Engineer: Which surface of the target does the binder cover?

Analyst: A patch of helices and loops on a PTS EIIA type-2 domain-containing protein from Erysipelotrichaceae, where charged and hydrophobic side chains mix. Our 69-residue minibinder lies against it mainly through its first helix. All structures and outcomes here are computed, not measured.

Engineer: The target sequence is: MHFDTKEEILDFMIKKLEAENAVKPGFRKSVYKREKIGSTLLENGVAIPHGMPTEVNKTSIVVATLENPVKWSSHWADLIILLAVPENNANEFESMIIELYSLISNTEIIKTIKNAVHVDELL

The starting binder is: MKKESRKVVNLLRKDVMLQLLEKLEKKNPEKLDEFEDELFEVYDDARENPKSIEEFKSEAFELYDRLAN

The predicted pose of the binder on its target:
């Protein structure tokens, strides 16, 4: 898939969650608000956009790998992991972020993900 | 959380900040600008003088309580 902007890729990925009823209508706006207050870019071109837990019906993860990196704040991203974690799983969210960061710090794991996933949803 | 990077902690701090900004906007919108300014000062201090996410939450909630009344 080819995307020109952060907003285009987020729109595409959020639509996948909406289609599965994984999130409530307010989720979309909450994702954009969260990115506006501070980038969710971590390391090695990986961004982890997410929305407000109150707008999530069930834990969901959408993974997109880009052939061409997209501008993400002041840097570039080519692996986007959209997270949706409901309010009752808030402690799981923090643990998930910590584990994910450990994984993406390993360049061989990132290569494996990029080779296996182009625009997919994982749980 | 003994192995997380400062990027992860800063990301989690921003999640807390957004939640509190939205809560104050509903509770006492007249104080929103003051709260935002002070909240970002707490955030900047936590970056310069490292604190756990729990310590940051405590300070941010105390500030919220003071301005929400």
């Amino acid at each position: 898939m080819h995307f020109d902007t952060k907003e285009e890729i987020l729109d595409f990925m959020i639509k996948k969650l909406e289609a599965e009823n994984a999130v409530k209508p307010g989720f979309r706006k909450s994702v954009y608000k969260r990115e506006k207050i501070g980038s969710t870019l971590l390391e090695n071109g990986v961004a982890i956009p997410h929305g407000m837990p109150t707008e999530v019906n069930k834990t969901s993860i959408v993974v997109a790998t880009l052939e061409n990196p997209v501008k993400w704040s002041s840097h570039w991203a080519d692996l986007i992991i959209l997270l949706a974690v409901p309010e009752n799983n808030a402690n799981e969210f923090e643990s998930m972020i910590i584990e994910l960061y450990s994984l993406i710090s390993n360049t061989e794991i990132i290569k494996t993900i990029k080779n296996a996933v182009h625009v997919d949803e994982l749980l | 959380m003994k192995k997380e990077s400062r990027k992860v902690v800063n990301l989690l701090r921003k999640d807390v900040m957004l939640q509190l900004l939205e809560k104050l906007e509903k509770k006492n919108p007249e104080k929103l600008d003051e709260f935002e300014d002070e909240l970002f000062e707490v955030y900047d201090d936590a970056r310069e003088n490292p604190k756990s996410i729990e310590e940051f939450k405590s300070e941010a909630f105390e500030l919220y309580d003071r301005l929400a009344n």

Each mutant changes the binder and is compared with the current lead. Take K7→Q + L21→F. K7 touches target L42 and hydrogen-bonds to its backbone, while L21 has no steady partner. Is this a predicted improvement?

Analyst: No, roughly equal, so the starting design stays. Q7 hydrogen-bonds to target Y101 instead, perhaps an even trade, and F21 finds no lasting contact.

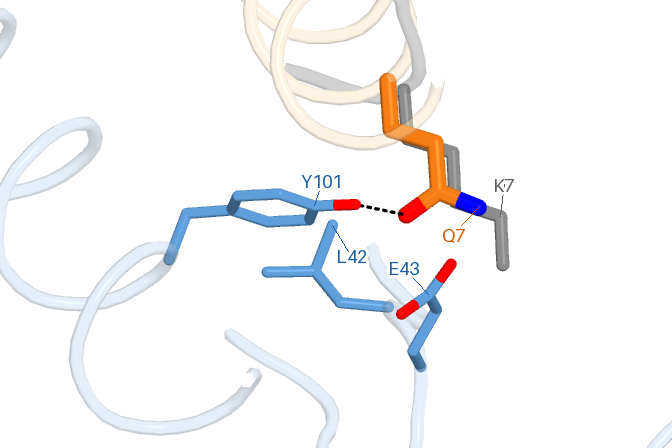
K7→Q near target L42, E43 and Y101, with the old side chain gray, the new one orange and target residues blue. In every panel, a dashed line is a polar contact in that particular model; a bond that most other predictions lack is treated as absent in the text.

Engineer: In E4→K + L11→R + K14→I + Q19→M, the old residues respectively graze target I98, nestle against T40, I48 and H50, bond to I37's backbone, and touch M52. Is it worth pursuing?

Analyst: No, it is predicted to bind worse, with no reliable bound arrangement. Arginine may suit leucine's partly hydrophobic site poorly, but any of the changes could be responsible.

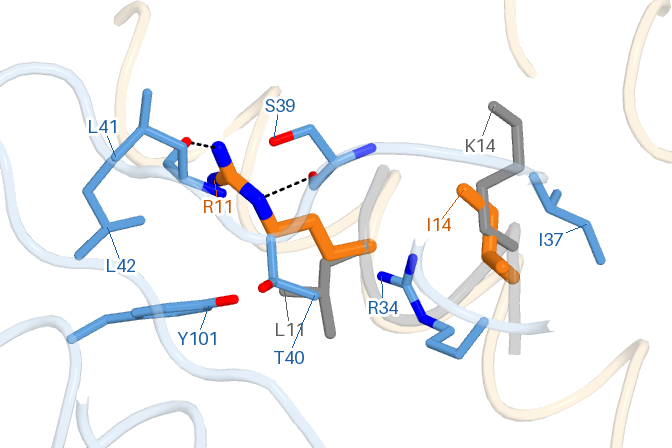
L11→R and K14→I near target R34, I37, T40 and L42.

Engineer: K14 leans on target I37, and K57 forms a salt bridge with target E94. Does the binder bind better with K14→W + K57→R?

Analyst: No, worse in the prediction. The complex is too uncertain to show why, though tryptophan's bulk is one suspect.

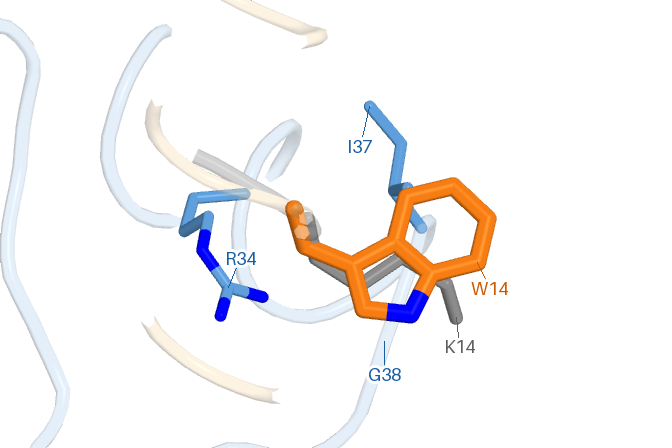
K14→W beside target R34, I37 and G38.

Engineer: S5 hydrogen-bonds to target Y101, and D15 engages target R34 by a salt bridge and H50 by a hydrogen bond. Could S5→R + D15→E cost some grip?

Analyst: Yes, the predicted grip loosens, and no convincing placement emerges. Glutamate keeps the charge but reaches farther, so length may matter, unless R5 is to blame.

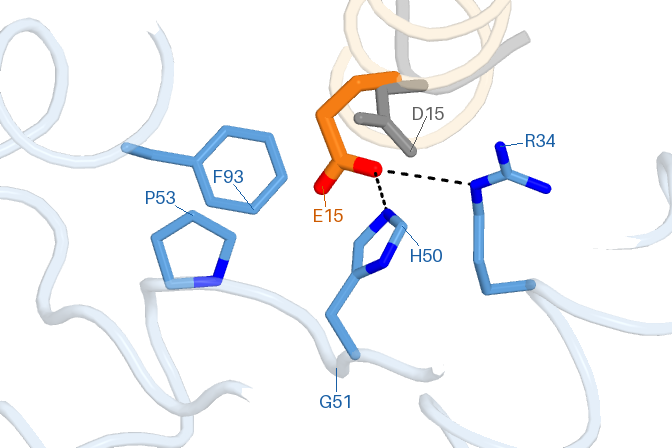
D15→E near target R34, H50 and F93.

Engineer: L18 rests on target K33 and R34, and L21 is still unengaged. L18→H + L21→F: good idea or bad?

Analyst: Good idea: predicted affinity rises sharply, and this becomes the current lead. H18 spreads across target S30, K33, R34, I37 and M52, F21 reaches I37, and binder E25 pairs with K33. A polar ring plausibly suits this mixed surface. F21 brought no gain alongside Q7, which points toward H18, though the two may cooperate.

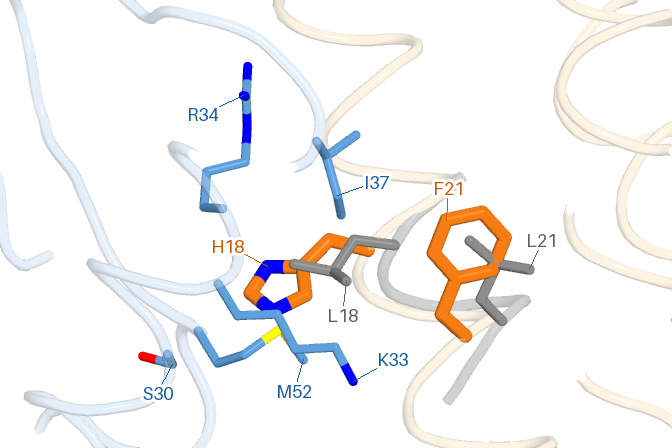
L18→H and L21→F against target S30, K33, R34, I37 and M52.

Engineer: K14 now lies along target R34, I37 and G38, near H18's broad footprint. Does K14→Y + H18→Y sacrifice strength?

Analyst: Yes, a great deal of predicted strength. Y18 keeps histidine's partners, while Y14 loses R34. The contacts hardly explain so large a drop; two tyrosines may crowd each other.

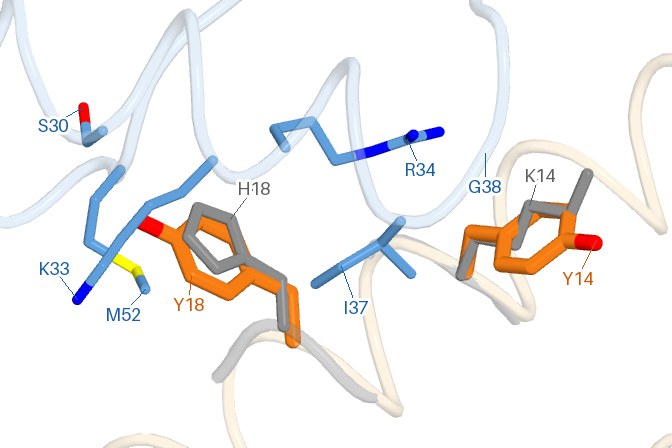
K14→Y and H18→Y near target K33, R34, I37 and G38.

Engineer: In the current lead, K7 pairs with target E43, and E25 with target K33. Is K7→L + E25→R expected to be an improvement?

Analyst: No, a step backward. L7 touches target E43 and Y101 but cannot form a salt bridge, and R25 puts a positive charge near K33. Both probably weaken electrostatic attraction.

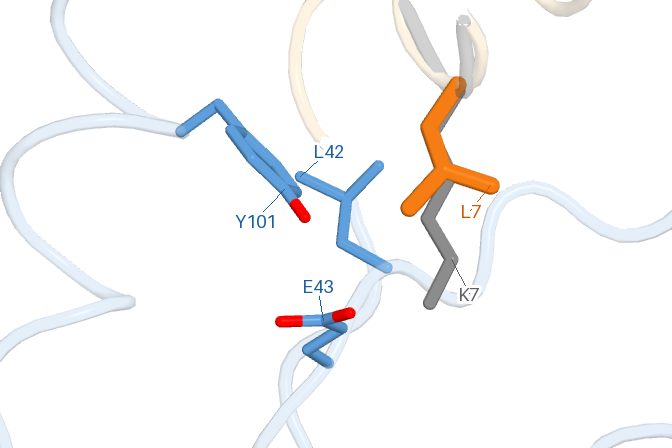
K7→L near target L42, E43 and Y101.

Engineer: E4 touches target Y101, and H18 spans target S30 to M52. Is E4→L + H18→I worth pursuing?

Analyst: No, its modelled binding is far worse. L4 moves to target I98, while I18 keeps only I37, which binder F21 loses. A branched aliphatic side chain seems unable to cover what the ring does.

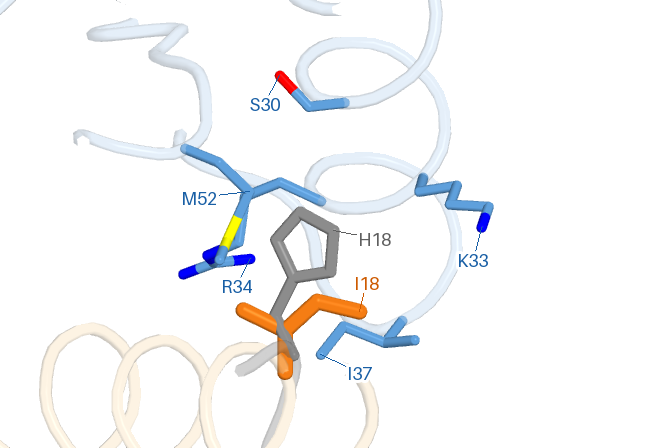
H18→I near target S30, K33, R34, I37 and M52.

Engineer: Consider K3→L + S5→I + L11→I + F40→Y. K3 grazes target Y101, S5 is now unengaged, L11 sits on target I48 and H50, and F40 brushes target I37. Is binding better?

Analyst: No, it is predicted to be worse. Y40 gains a hydrogen bond to I37's backbone, while L3 and I5 only skim Y101. I11 exchanges H50 for target L42, so its earlier branching may fit less well.

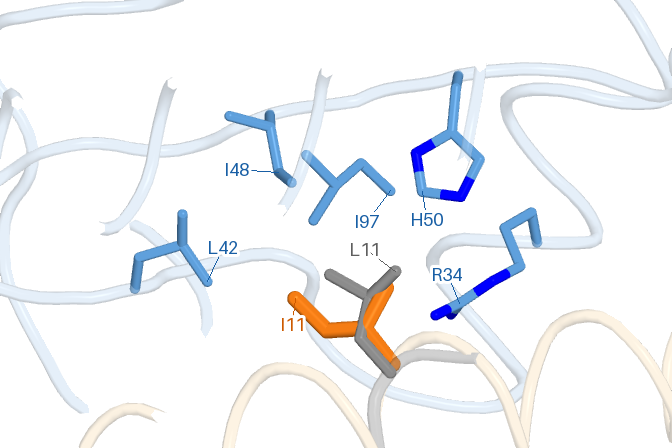
L11→I among target R34, L42, I48, H50 and I97.

Engineer: L12 rests on target E94, and D15 holds target R34 and H50. Could L12→I + D15→K cost some grip?

Analyst: Yes, the predicted grip loosens greatly, leaving no dependable complex. Lysine beside R34 would turn attraction into repulsion, although I12 may contribute too.

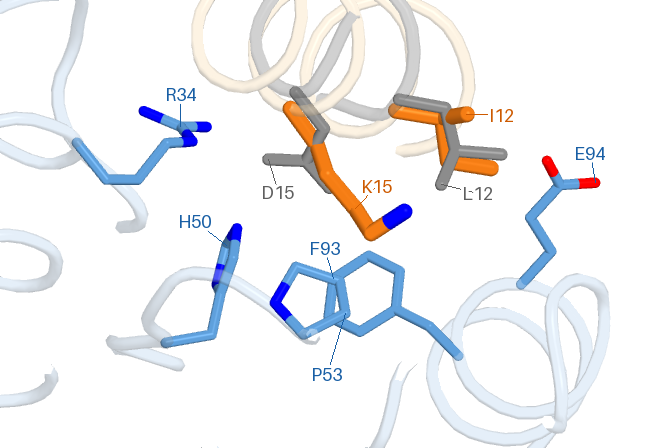
D15→K and L12→I near target R34, H50, F93 and E94.

Engineer: K3→T + L11→A + D15→S + F21→L replaces residues that respectively brush target Y101, cover I48 and H50, bridge to R34, and lie on I37. Good idea or bad?

Analyst: Bad; predicted binding drops steeply. A11 keeps only its backbone bond to R34, and S15 hydrogen-bonds to R34 and H50 without the charge. L21 scarcely reaches I37, and T3 has no partner. Smaller side chains probably leave the interface underfilled.

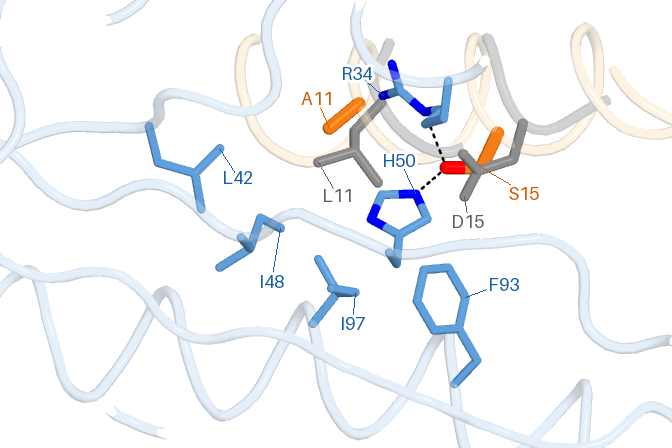
D15→S and L11→A near target R34, I48 and H50.

Engineer: L12 contacts target E94, and F40 is just within reach of target I37. Does L12→Y + F40→I sacrifice strength?

Analyst: Yes, heavily, by prediction. Y12 only grazes target E94, I97 and I98, I40 loses touch, and binder D15 stops resting on H50. Tyrosine's hydroxyl may be hard to accommodate, but that is not isolated.

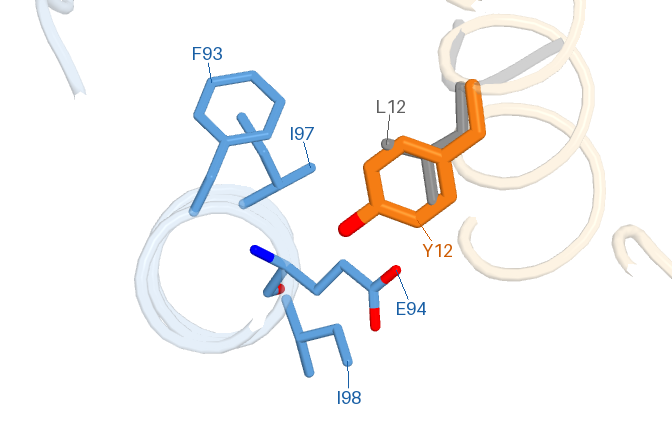
L12→Y beside target F93, E94, I97 and I98.

Engineer: H18 has its wide footprint, while Q19 brushes target M52. Is H18→D + Q19→W a predicted improvement?

Analyst: No, a step backward. D18 forms a salt bridge with target K33, but binder E25 loses its own, and D18 no longer covers target S30 or M52. W19 remains peripheral. Moving a salt bridge apparently cannot repay the lost coverage.

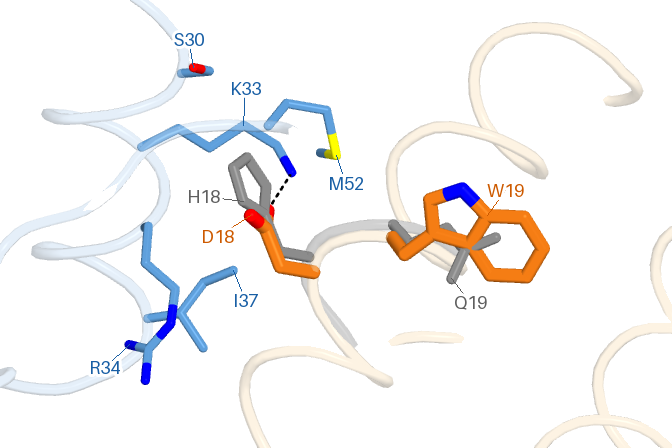
H18→D and Q19→W near target S30, K33 and M52.

Engineer: K7 pairs with target E43 and touches target Y101, while V9 has no steady contact. Is K7→R + V9→T worth pursuing?

Analyst: Not for binding, which is predicted to be about unchanged, so the current lead stays. R7 trades the salt bridge for a hydrogen bond to target L42's backbone, perhaps evenly, and T9 stays clear.

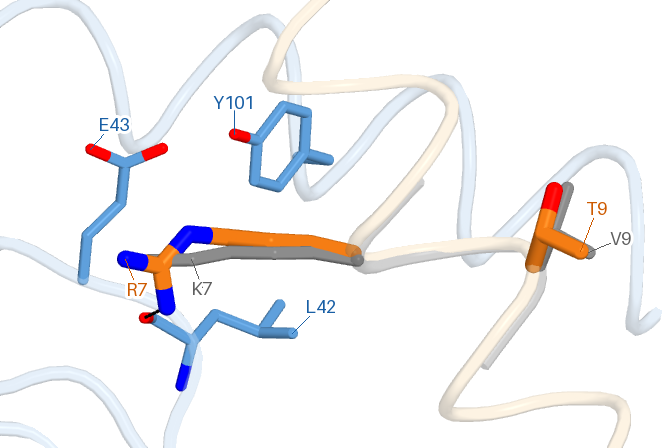
K7→R and V9→T with target L42, E43 and Y101.

Engineer: In E4→K + D15→Y + E22→R + F40→M, the old residues respectively touch target Y101, pair with R34, pair with K33, and graze I37. Does it bind better?

Analyst: No, far worse in the prediction, with no trustworthy placement. Removing the acidic partners of both R34 and K33 is a likely cause.

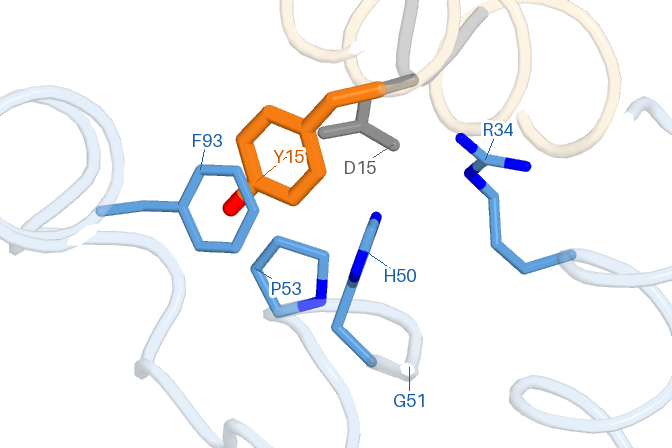
D15→Y near target R34, H50 and F93.

Engineer: E4 lies on target Y101, and L11 on target I48 and H50. Could E4→R + L11→F cost some grip?

Analyst: No, the predicted grip tightens, making this the current lead. R4 touches target I98. F11 keeps the backbone bond to target R34 and contacts T40, L42, H50 and I97, while binder S5 regains Y101. The larger ring probably fills this site better, though R4 may share the credit.

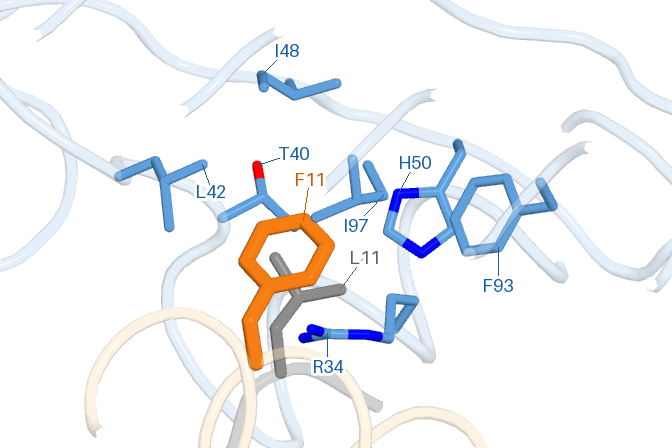
L11→F among target R34, T40, L42, H50 and I97.

Engineer: Now L12→F + K14→E + D15→Q + H18→W. L12 touches target F93, E94 and I97, K14 lines R34, I37 and G38, D15 bridges to R34, and H18 spans S30 to M52. Good idea or bad?

Analyst: Bad; predicted binding drops. F12 trades target F93 for I98, W18 adds H50 and G51 but loses K33, and E14 takes over the R34 salt bridge as Q15 keeps hydrogen bonds. Binder K7 also loses target E43. Contacts remain plentiful and don't settle the cause; the acid may be better placed at 15.

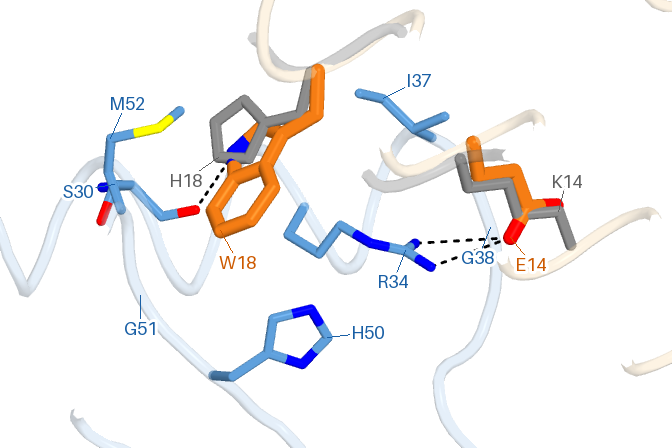
H18→W and K14→E near target S30, R34, I37, H50 and M52.

Engineer: V8 touches target Y101, L12 and K14 sit as I just described, and L32, on the second helix, is unengaged. Does V8→I + L12→F + K14→L + L32→Y sacrifice strength?

Analyst: No, predicted strength improves, and all four changes are kept. I8 adds target I97, F12 covers E94, I97 and I98, and L14 keeps lysine's partners without a positive charge beside R34. Y32 hydrogen-bonds to target K33, which loses its salt bridges to binder E22 and E25. Better hydrophobic packing may outweigh that loss, but no change is isolated.

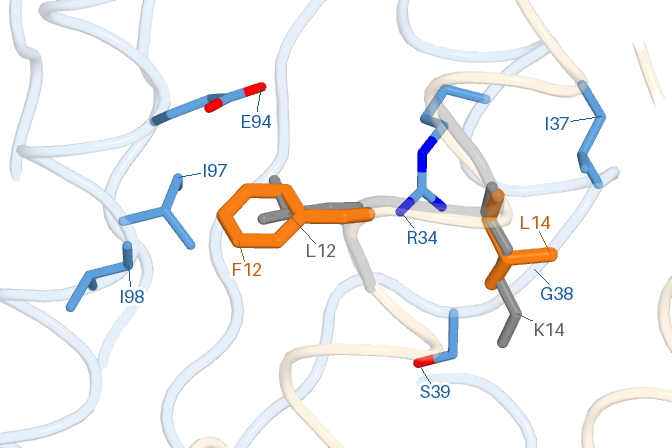
K14→L and L12→F against target R34, I37, G38, E94, I97 and I98.

Engineer: Which design comes out best overall?

Analyst: That last mutant, predicted to bind far better than the start, with a confidently modelled interface. It carries E4→R + V8→I + L11→F + L12→F + K14→L + L18→H + L21→F + L32→Y.

Its sequence is: MKKRSRKIVNFFRLDVMHQLFEKLEKKNPEKYDEFEDELFEVYDDARENPKSIEEFKSEAFELYDRLAN

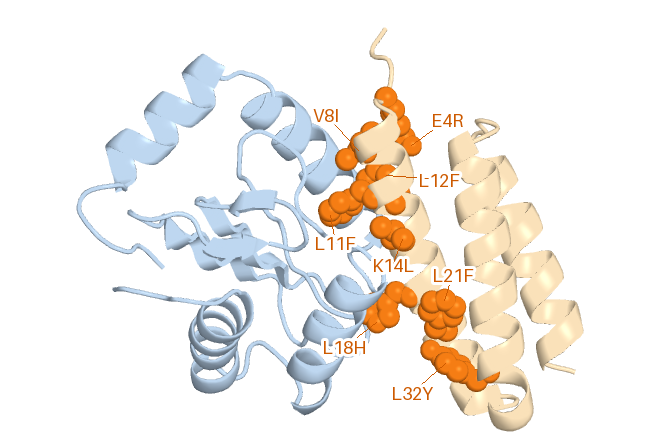
The final complex, with the target pale blue, the binder pale orange and side chains that differ from the start as orange spheres.

Engineer: So what does this target want from a binder?

Analyst: The predictions favor a helix with a hydrophobic face and a well-placed acid. Binder F11 fills the site by target T40, L42, H50 and I97, while I8 and F12 cover the helix bearing I97 and Y101. D15 pairs with target R34 and H50, and every mutant replacing it fares worse. The same holds for H18, whose compact polar ring spans target S30, K33, R34, I37 and M52. L14 and F21 suit target I37, and position 7 takes a long polar side chain near target L42 and E43.

The predictions disfavor positive charges facing target K33 or R34, small or charged residues at binder position 11, and tyrosine or tryptophan at 14 or 18. Because the changes come in groups, each of these preferences remains an inference.